# Mutations at the interface between an antibody Fv and a rhodanese-related sulfurtransferase

The surface covered by this antibody lies on a rhodanese-related sulfurtransferase from Actinomycetospora. It brings together the target's N-terminus, helical segments bearing aromatic, aliphatic and charged side chains, and a loop whose backbone is available for hydrogen bonding.

Target sequence: MYQEMSVHELAEGLERRDVVLLDVRDADHFAAGHIPGSLPVRLPDLPGRLRDPEDELWVRLFGARRPVLIRVGVVGDAERSIDAAAILGEVGVESYVVAGGTRAWSAAGRPLNRRW

Starting Fv: VH: DVQLQESGPSLVKPSQTLSLTCSVTGDSIFYGVWSWIRKFPGNRLEYMGYVKYRDRTNYNPSLKSRISITRDTSKNQYYLDLNSVTTEDTATYYCANLNRGYWGQGTLVTVSA VL: DIVLTQSPATLSVTPGNSVSLSCRASQSVSMQLHWYQQKSHESPRLLIKYAYYRQSGIPSRFRGRGRGTRFRLSINSVETEDFGMYFCQQTKNNQLTFGGGTKLEIK

In silico complex, binder last:
Amino acid sequence: MYQEMSVHELAEGLERRDVVLLDVRDADHFAAGHIPGSLPVRLPDLPGRLRDPEDELWVRLFGARRPVLIRVGVVGDAERSIDAAAILGEVGVESYVVAGGTRAWSAAGRPLNRRW
Amino acid sequence: DVQLQESGPSLVKPSQTLSLTCSVTGDSIFYGVWSWIRKFPGNRLEYMGYVKYRDRTNYNPSLKSRISITRDTSKNQYYLDLNSVTTEDTATYYCANLNRGYWGQGTLVTVSA
Amino acid sequence: DIVLTQSPATLSVTPGNSVSLSCRASQSVSMQLHWYQQKSHESPRLLIKYAYYRQSGIPSRFRGRGRGTRFRLSINSVETEDFGMYFCQQTKNNQLTFGGGTKLEIK
């Protein structure tokens, strides 16, 4: 299951550290400009990362030391966002597709990072 | 291969609590969304609720005052408790992981004096 | 509450012919509409997820389409194994509801 999240909601969640943002676009788009704090994720790797207790993403989502609910935002094209949502849903994680992606983020006057 | 199996009483008296168990094999219930669905006479399906990681739940608003869904990851089981049943709660009860398309075989529960 | 209305309630068809089943939502569910088949004395079987995505092992004669409030499930060249109940289900905003079903039966 997935929902939508506005760039305003995303910014608030990132500031409060109650959102993990996944960027499932290709590497070139990520390097050219991405929302600060986003994690680049190759879709083939995502299922394994979500089941590995040593993975940073796993610890943030399922780790006992994180009492605050973590929402998962997704930036990508429609098909990749749907695929990521399906993978996340299989492990019980609800995801939020970021409405308008990096374009809407920039249009709201917010900075993008470049490179890793 | 993930398998789900319902167990519990087939007959419950009005005003009692209906309690069912879903036993899951083939994967850990730590991951995933674990639901209860029921089918009434006349083939109407009703989503009842789910439980997932951190014991988070979601309940059908029409049942919220009398439903509880819990899990025990050490036994790889999750449970349905439905309080204050009436004859209108007679249905076949399914446990399911809807995201992955896995369902138990269903168990008929009759509520009758 | 999002109400799903399925039509027709019963659809009689001769094997080999094609059919289309309708599901209408009382408000937009975007693409969060899924299709199930249930045969007598069996559990529901997920056919199509997110309006379009046929699940593994489901024959290509099953096709879903739609977005928002109007959805259809098509079955090209119905086979005898296809008879049974068909349900749509939506998952928008964690308010999971099922349609009333369409019975597909032999003519």

All structures and binding changes described here are computational predictions, not experimental observations. Binder residues are marked HC (heavy chain) or LC (light chain), and unmarked residues belong to the target. Numbering is sequential along each chain and follows no antibody scheme.

In the starting model, HC CDR1 lies against R51, W58, F62 and V91, while the light chain meets the N-terminus and I82. Each round mutates the incumbent, the best design so far, and is judged against it.

## Round 1: HC D27E and LC Y50L

Within the binder, HC D27E and LC Y50L together greatly decrease predicted affinity, and the starting design remains the incumbent.

HC D27, in CDR1, forms a salt bridge with R51. LC Y50, in CDR2, hydrogen-bonds to the M1 backbone and rests against Y2. Glutamate keeps the charge but extends its reach, while leucine has neither ring nor hydroxyl. Either could disturb the fit, but the variant cannot be placed reliably on the target and the two effects cannot be separated.

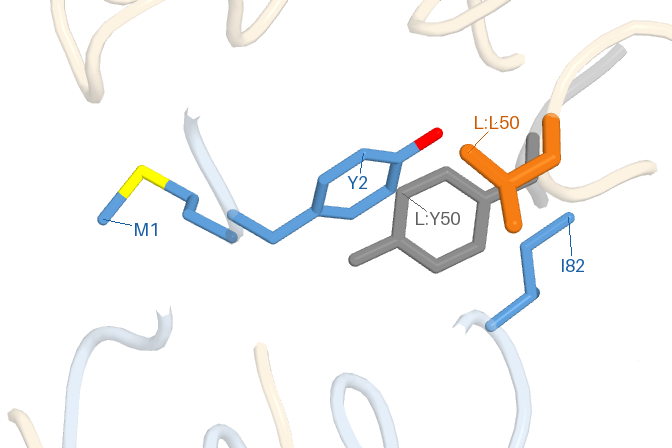
LC Y50L, overlaid on the earlier pose, near M1, Y2 and I82, with the old side chain gray, the new one orange and target residues blue. Dashes in these pictures mark polar contacts in a single prediction; the discussion ignores those that don't recur across predictions.

## Round 2: LC Q32N

Should the binder carry LC Q32N, its affinity is predicted to rise, and this variant becomes the incumbent.

The glutamine in LC CDR1 hydrogen-bonds to the backbone of Y2. Asparagine, one methylene shorter, keeps that bond and also packs against Y2. The shorter amide may let the loop sit more snugly against the N-terminal strand.

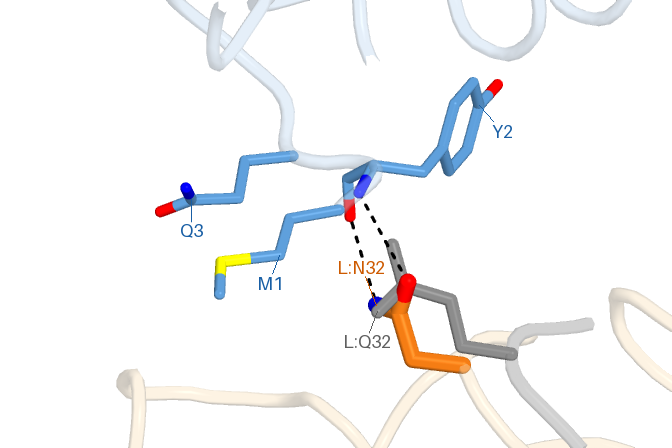
LC Q32N beside target residues M1, Y2 and Q3.

## Round 3: HC Y50A and LC Y50E

The modelled affinity conferred by HC Y50A with LC Y50E trails far behind that of the incumbent, so neither is kept.

In the incumbent, HC Y50 of CDR2 only grazes E94, while LC Y50 lies against Y2. The variant has no dependable pose. Alanine may leave a cavity, and glutamate puts a charge where an aromatic ring supplies packing, but their separate costs are unknown.

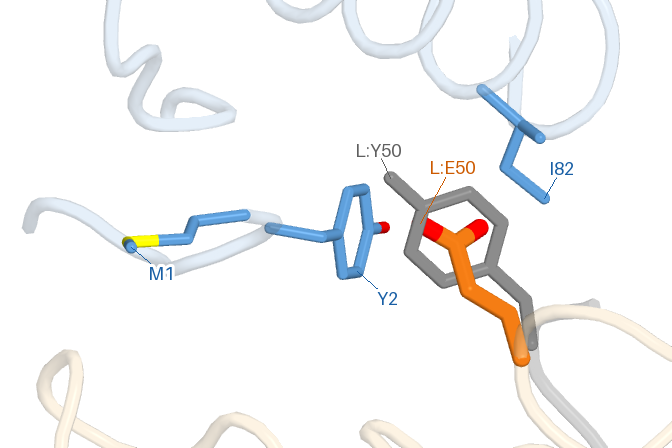
LC Y50E, superimposed on the earlier pose, with target residues M1, Y2 and I82.

## Round 4: HC Y31N/R56S

The predicted effect of HC Y31N/R56S on binding is strongly detrimental, and the incumbent stands.

HC Y31, in CDR1, nestles against R51, F62 and V91 and hydrogen-bonds to W58, whereas HC R56, in CDR2, merely brushes V68 and L69. Asparagine is probably too small to stand in for the tyrosine. That remains an inference, since the mutations come together and yield no trustworthy complex.

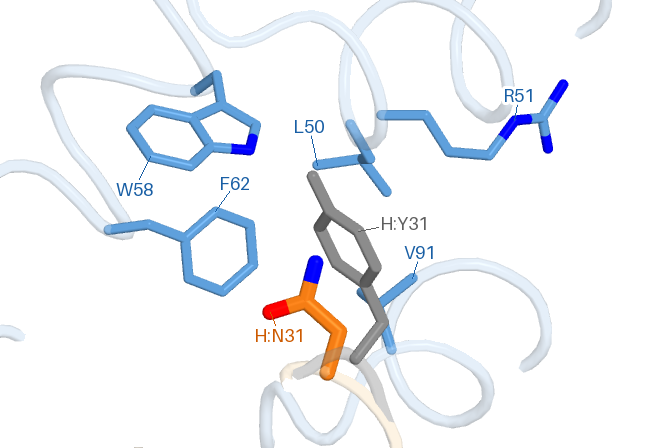
HC Y31N among target residues L50, R51, W58, F62 and V91.

## Round 5: HC G32L and LC Y53W

With HC G32L and LC Y53W, computed affinity worsens sharply. Both are discarded.

HC G32, in CDR1, makes a main-chain hydrogen bond with the backbone of V91, and LC Y53, in CDR2, leans on I82. Such a close approach of backbones may leave no room for leucine, although the bulkier tryptophan could also interfere. No reliable pose is available to decide between them.

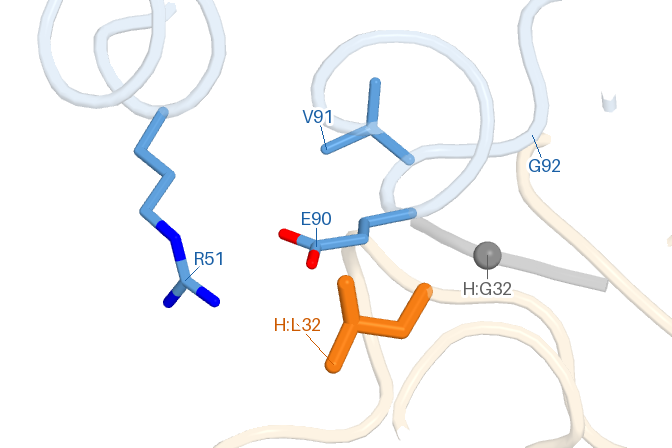
HC G32L near target residues R51, E90, V91 and G92.

## Round 6: HC F30M/G32R

HC F30M/G32R, applied to the incumbent, yields a much looser binder in the prediction and is not retained.

HC F30 sits against W58 and F62, an aromatic patch that flexible methionine may cover less well. Arginine adds bulk and charge where HC G32 meets the V91 backbone. The variant's placement is uncertain, but a second loss involving this glycine is consistent with a shortage of space.

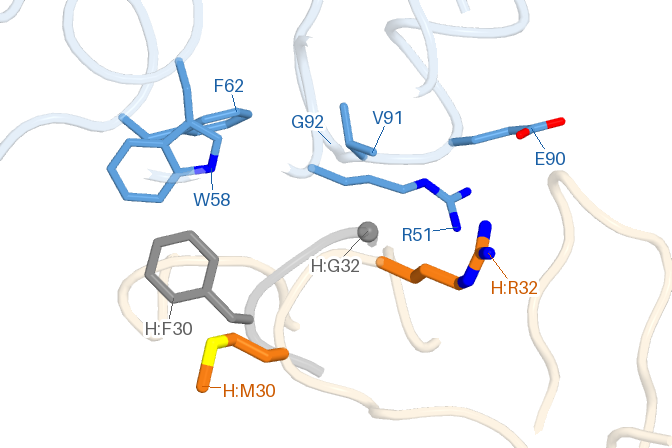
HC F30M/G32R with target residues R51, W58, F62, E90, V91 and G92.

## Round 7: HC Y31T/R54K

Within the binder, the HC Y31T/R54K change greatly decreases expected affinity, leaving the incumbent in place.

Threonine lacks the ring that HC Y31 sets against R51, F62 and V91. HC R54, in CDR2, contacts R66 and hydrogen-bonds to the backbones of L61, G63 and R66, a network that lysine is less equipped to span. Both losses are plausible, though the model settles on no convincing complex.

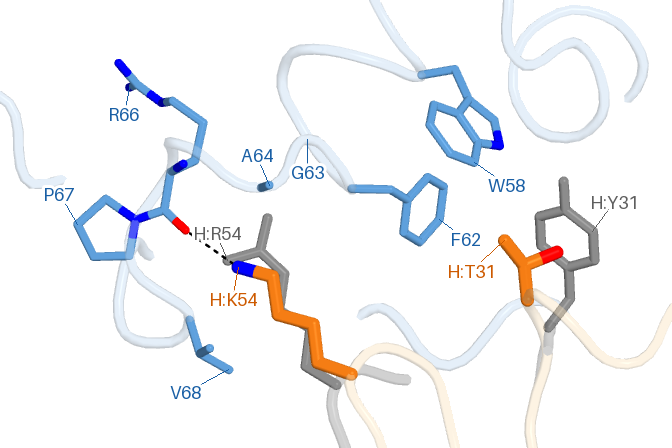
HC Y31T/R54K with target residues including W58, F62, G63 and R66.

## Round 8: HC Y31F

Should the binder carry HC Y31F, its affinity is predicted to fall steeply, so the tyrosine stays.

This mutation removes only the hydroxyl. The ring that meets R51, F62 and V91 remains, yet the binder can no longer be positioned with confidence. The likeliest reading is that the hydrogen bond to W58 helps to anchor the loop, and that hydrophobic packing alone is insufficient.

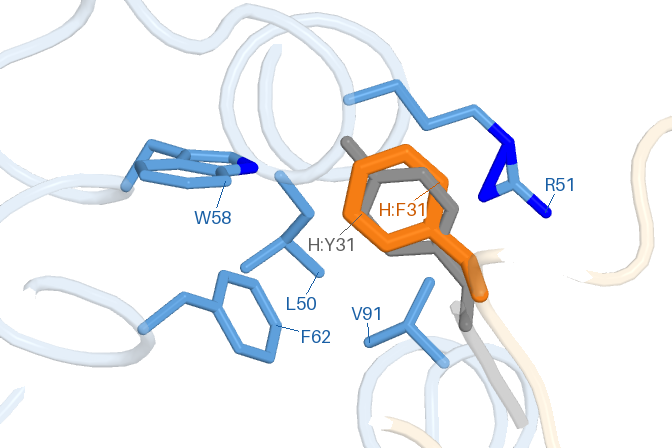
HC Y31F among target residues L50, R51, W58, F62 and V91.

## Round 9: LC M31L

The predicted affinity conferred by LC M31L roughly equals that of the incumbent, which keeps its methionine.

LC M31, in CDR1, has no persistent contact with the target at this stage. Leucine reaches I82, a chemically suitable hydrophobic partner, but an added contact evidently does not guarantee a better design.

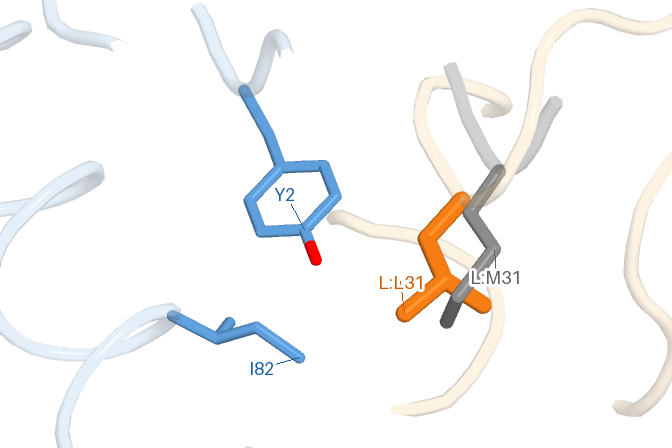
LC M31L beside target residues Y2 and I82.

## Round 10: HC Y50M/R100E

The computed effect of HC Y50M/R100E on binding is severely detrimental, and the pair is dropped.

HC R100, in CDR3, lies against E90 and close to the similarly charged R51. Reversing its charge could relieve repulsion from R51, but would put an acid beside the acidic E90. HC Y50 has only a glancing contact with E94, though its ring may support the binder's own structure. Without a credible pose, the cause stays unresolved.

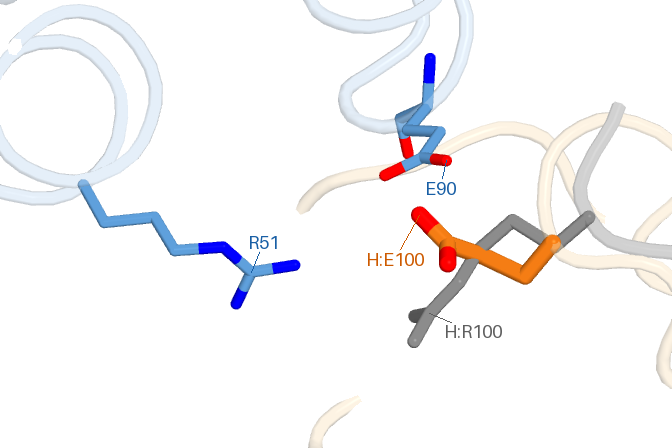
HC R100E, overlaid on the earlier pose, with target residues R51 and E90.

## Round 11: HC R54N and LC Y53R

With HC R54N and LC Y53R, predicted affinity improves. Both join LC Q32N in the new incumbent.

LC R53 preserves the packing against I82 and adds a salt bridge to D83. Arginine suits this helix because it offers an aliphatic stem and a charged tip. HC N54 gives up the hydrogen bonds to L61, G63 and R66 for a backbone hydrogen bond with R65 and packing against R65 and L69.

Elsewhere, HC R56 gains a hydrogen bond to the P67 backbone, LC M31 meets Y2, and LC Y50 meets I82. The benefit cannot be assigned to either mutation alone.

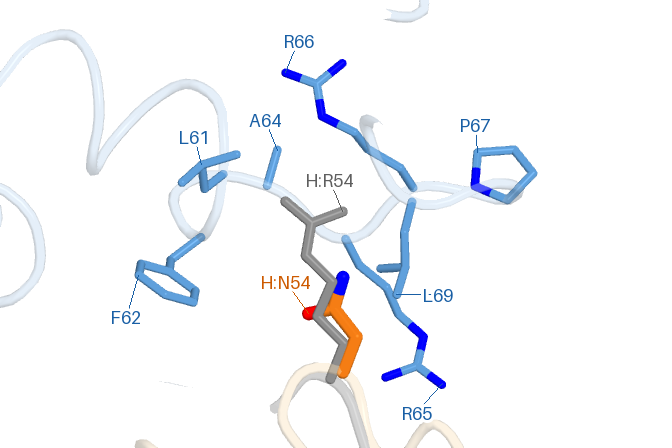
HC R54N near target residues including L61, R65, R66 and L69.

## Round 12: HC F30Y/Y31R

HC F30Y/Y31R yields a binder modelled as far looser than the incumbent, and is set aside.

HC Y30 fails to maintain the phenylalanine's contacts with W58 and F62. HC R31 retains only F62, losing R51, V91 and the hydrogen bond to W58. The salt bridge from HC D27 to R51 also disappears, and HC Y53 parts from L69 and V93, with only some extra packing of LC R53 against D83 in return. A positive charge introduced near R51 may help to dislodge the loop.

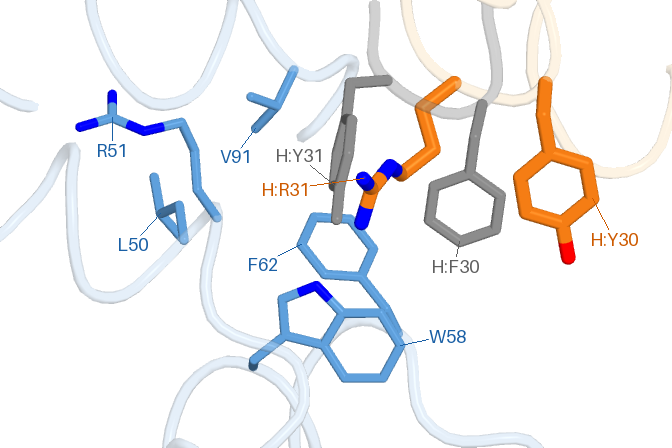
HC F30Y/Y31R with target residues L50, R51, W58, F62 and V91.

## Round 13: HC Y31R/R100Y

Within the binder, HC Y31R/R100Y decreases predicted affinity by a wide margin, and the incumbent is unchanged.

Replacing HC R100 removes a positive charge near R51 but alters the side chain facing E90. Arginine again displaces HC Y31 from its place beside W58 and F62. The pose is too uncertain to interpret, and the loss of HC Y31 could mask any effect of HC R100Y.

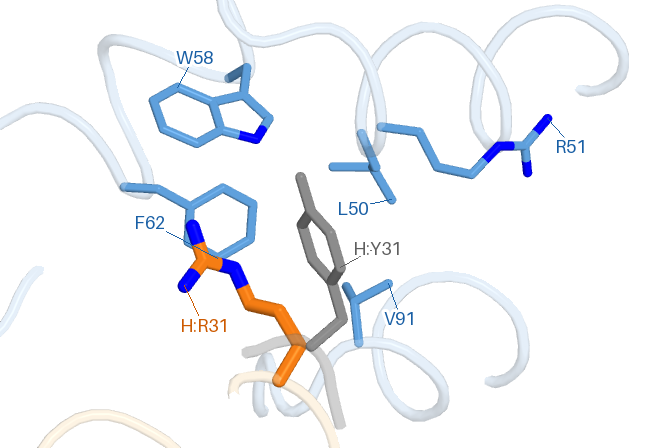
HC Y31R among target residues L50, R51, W58, F62 and V91.

## Round 14: HC Y53E

Should the binder carry HC Y53E, its affinity is expected to fall, and the mutation is not kept.

HC Y53, in CDR2, covers F62, L69, G92 and V93. Glutamate holds on to F62 alone, and HC R56 loses its bond to the P67 backbone. This largely nonpolar patch probably offers a carboxylate little compensation for shedding water.

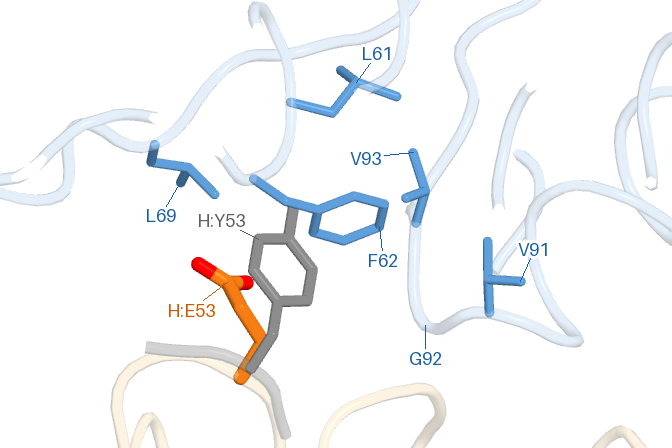
HC Y53E with target residues including F62, L69, G92 and V93.

## Round 15: HC Y31W

The computed affinity conferred by HC Y31W falls far short of the incumbent's, so tyrosine is again retained.

Tryptophan touches W58 and F62, but lacks the tyrosine's hydrogen bond to W58 and its packing with R51 and V91. HC F30 also loses W58 and F62, and HC Y53 loses L69. The larger ring appears to fit only at its neighbours' expense.

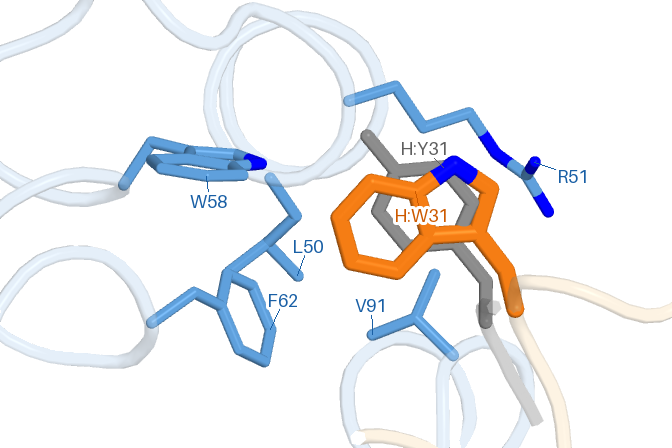
HC Y31W among target residues L50, R51, W58, F62 and V91.

## Round 16: HC V33F/R56I

The predicted effect of HC V33F/R56I on binding is favorable, and the variant becomes the incumbent.

HC V33, in CDR1, contacts only G92, whereas phenylalanine spreads across M1, G89, G92, V93 and E94. HC I56 keeps a hydrophobic contact with L69 but gives up V68 and the hydrogen bond to P67. HC Y53 withdraws from L69, G92 and V93, as the glutamate does in round 14, but here the new residues cover that surface. Fuller packing plausibly explains the gain, although neither mutation is tested alone.

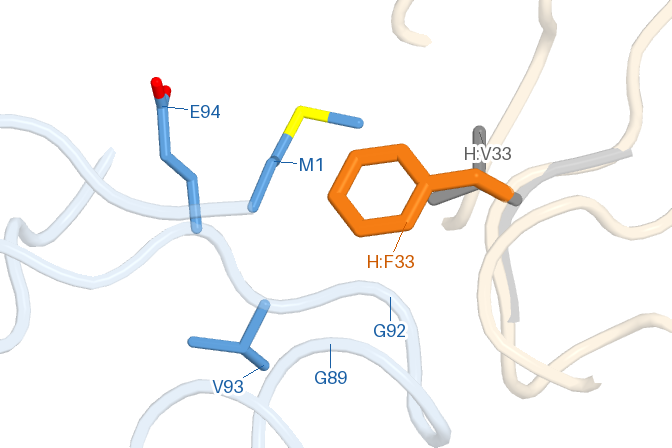
HC V33F with target residues M1, G89, G92, V93 and E94.

## The design carrying HC V33F/R54N/R56I and LC Q32N/Y53R

The best design overall combines the mutations of rounds 2, 11 and 16. It is predicted to bind far better than the starting Fv, and its interface is modelled with confidence.

Final Fv: VH: DVQLQESGPSLVKPSQTLSLTCSVTGDSIFYGFWSWIRKFPGNRLEYMGYVKYNDITNYNPSLKSRISITRDTSKNQYYLDLNSVTTEDTATYYCANLNRGYWGQGTLVTVSA VL: DIVLTQSPATLSVTPGNSVSLSCRASQSVSMNLHWYQQKSHESPRLLIKYAYRRQSGIPSRFRGRGRGTRFRLSINSVETEDFGMYFCQQTKNNQLTFGGGTKLEIK

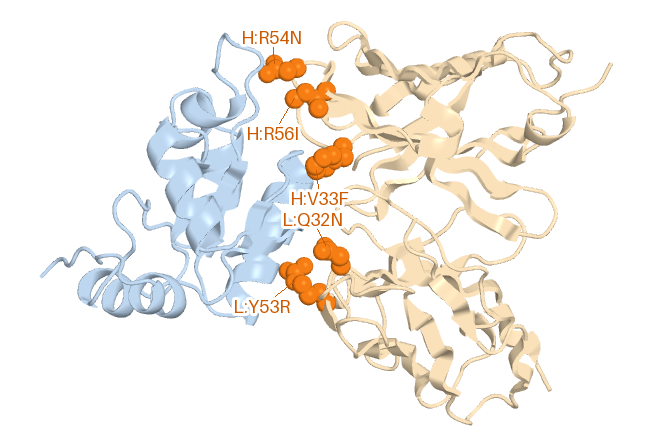
The final complex, with the target pale blue, the binder pale orange and side chains that differ from the start shown as orange spheres.

## What the target asks of a binder

The predictions favor an intact HC CDR1 anchor. The clearest requirement is tyrosine at HC 31, packed against R51, F62 and V91 and hydrogen-bonded to W58; even phenylalanine and tryptophan are poor substitutes. Around it, HC D27 pairs with R51, HC F30 covers W58 and F62, and HC G32 approaches the V91 backbone. The case for preserving these neighbours, like that for HC R100 and LC Y50, rests only on paired mutations.

Beside the anchor, the favored designs cover nonpolar surface with hydrophobic side chains: HC F33 over G92 and V93, HC Y53 on F62, and HC I56 on L69. HC N54 has no steady contact in the final model, so its role is unclear. On the light chain, the predictions favor a short amide at LC 32 for the Y2 backbone, tyrosine at LC 50 between the N-terminus and I82, and arginine at LC 53 spanning I82 and D83.

They argue against replacing HC Y31, against placing an acid at HC 53 and, less directly, against adding bulk at HC 32.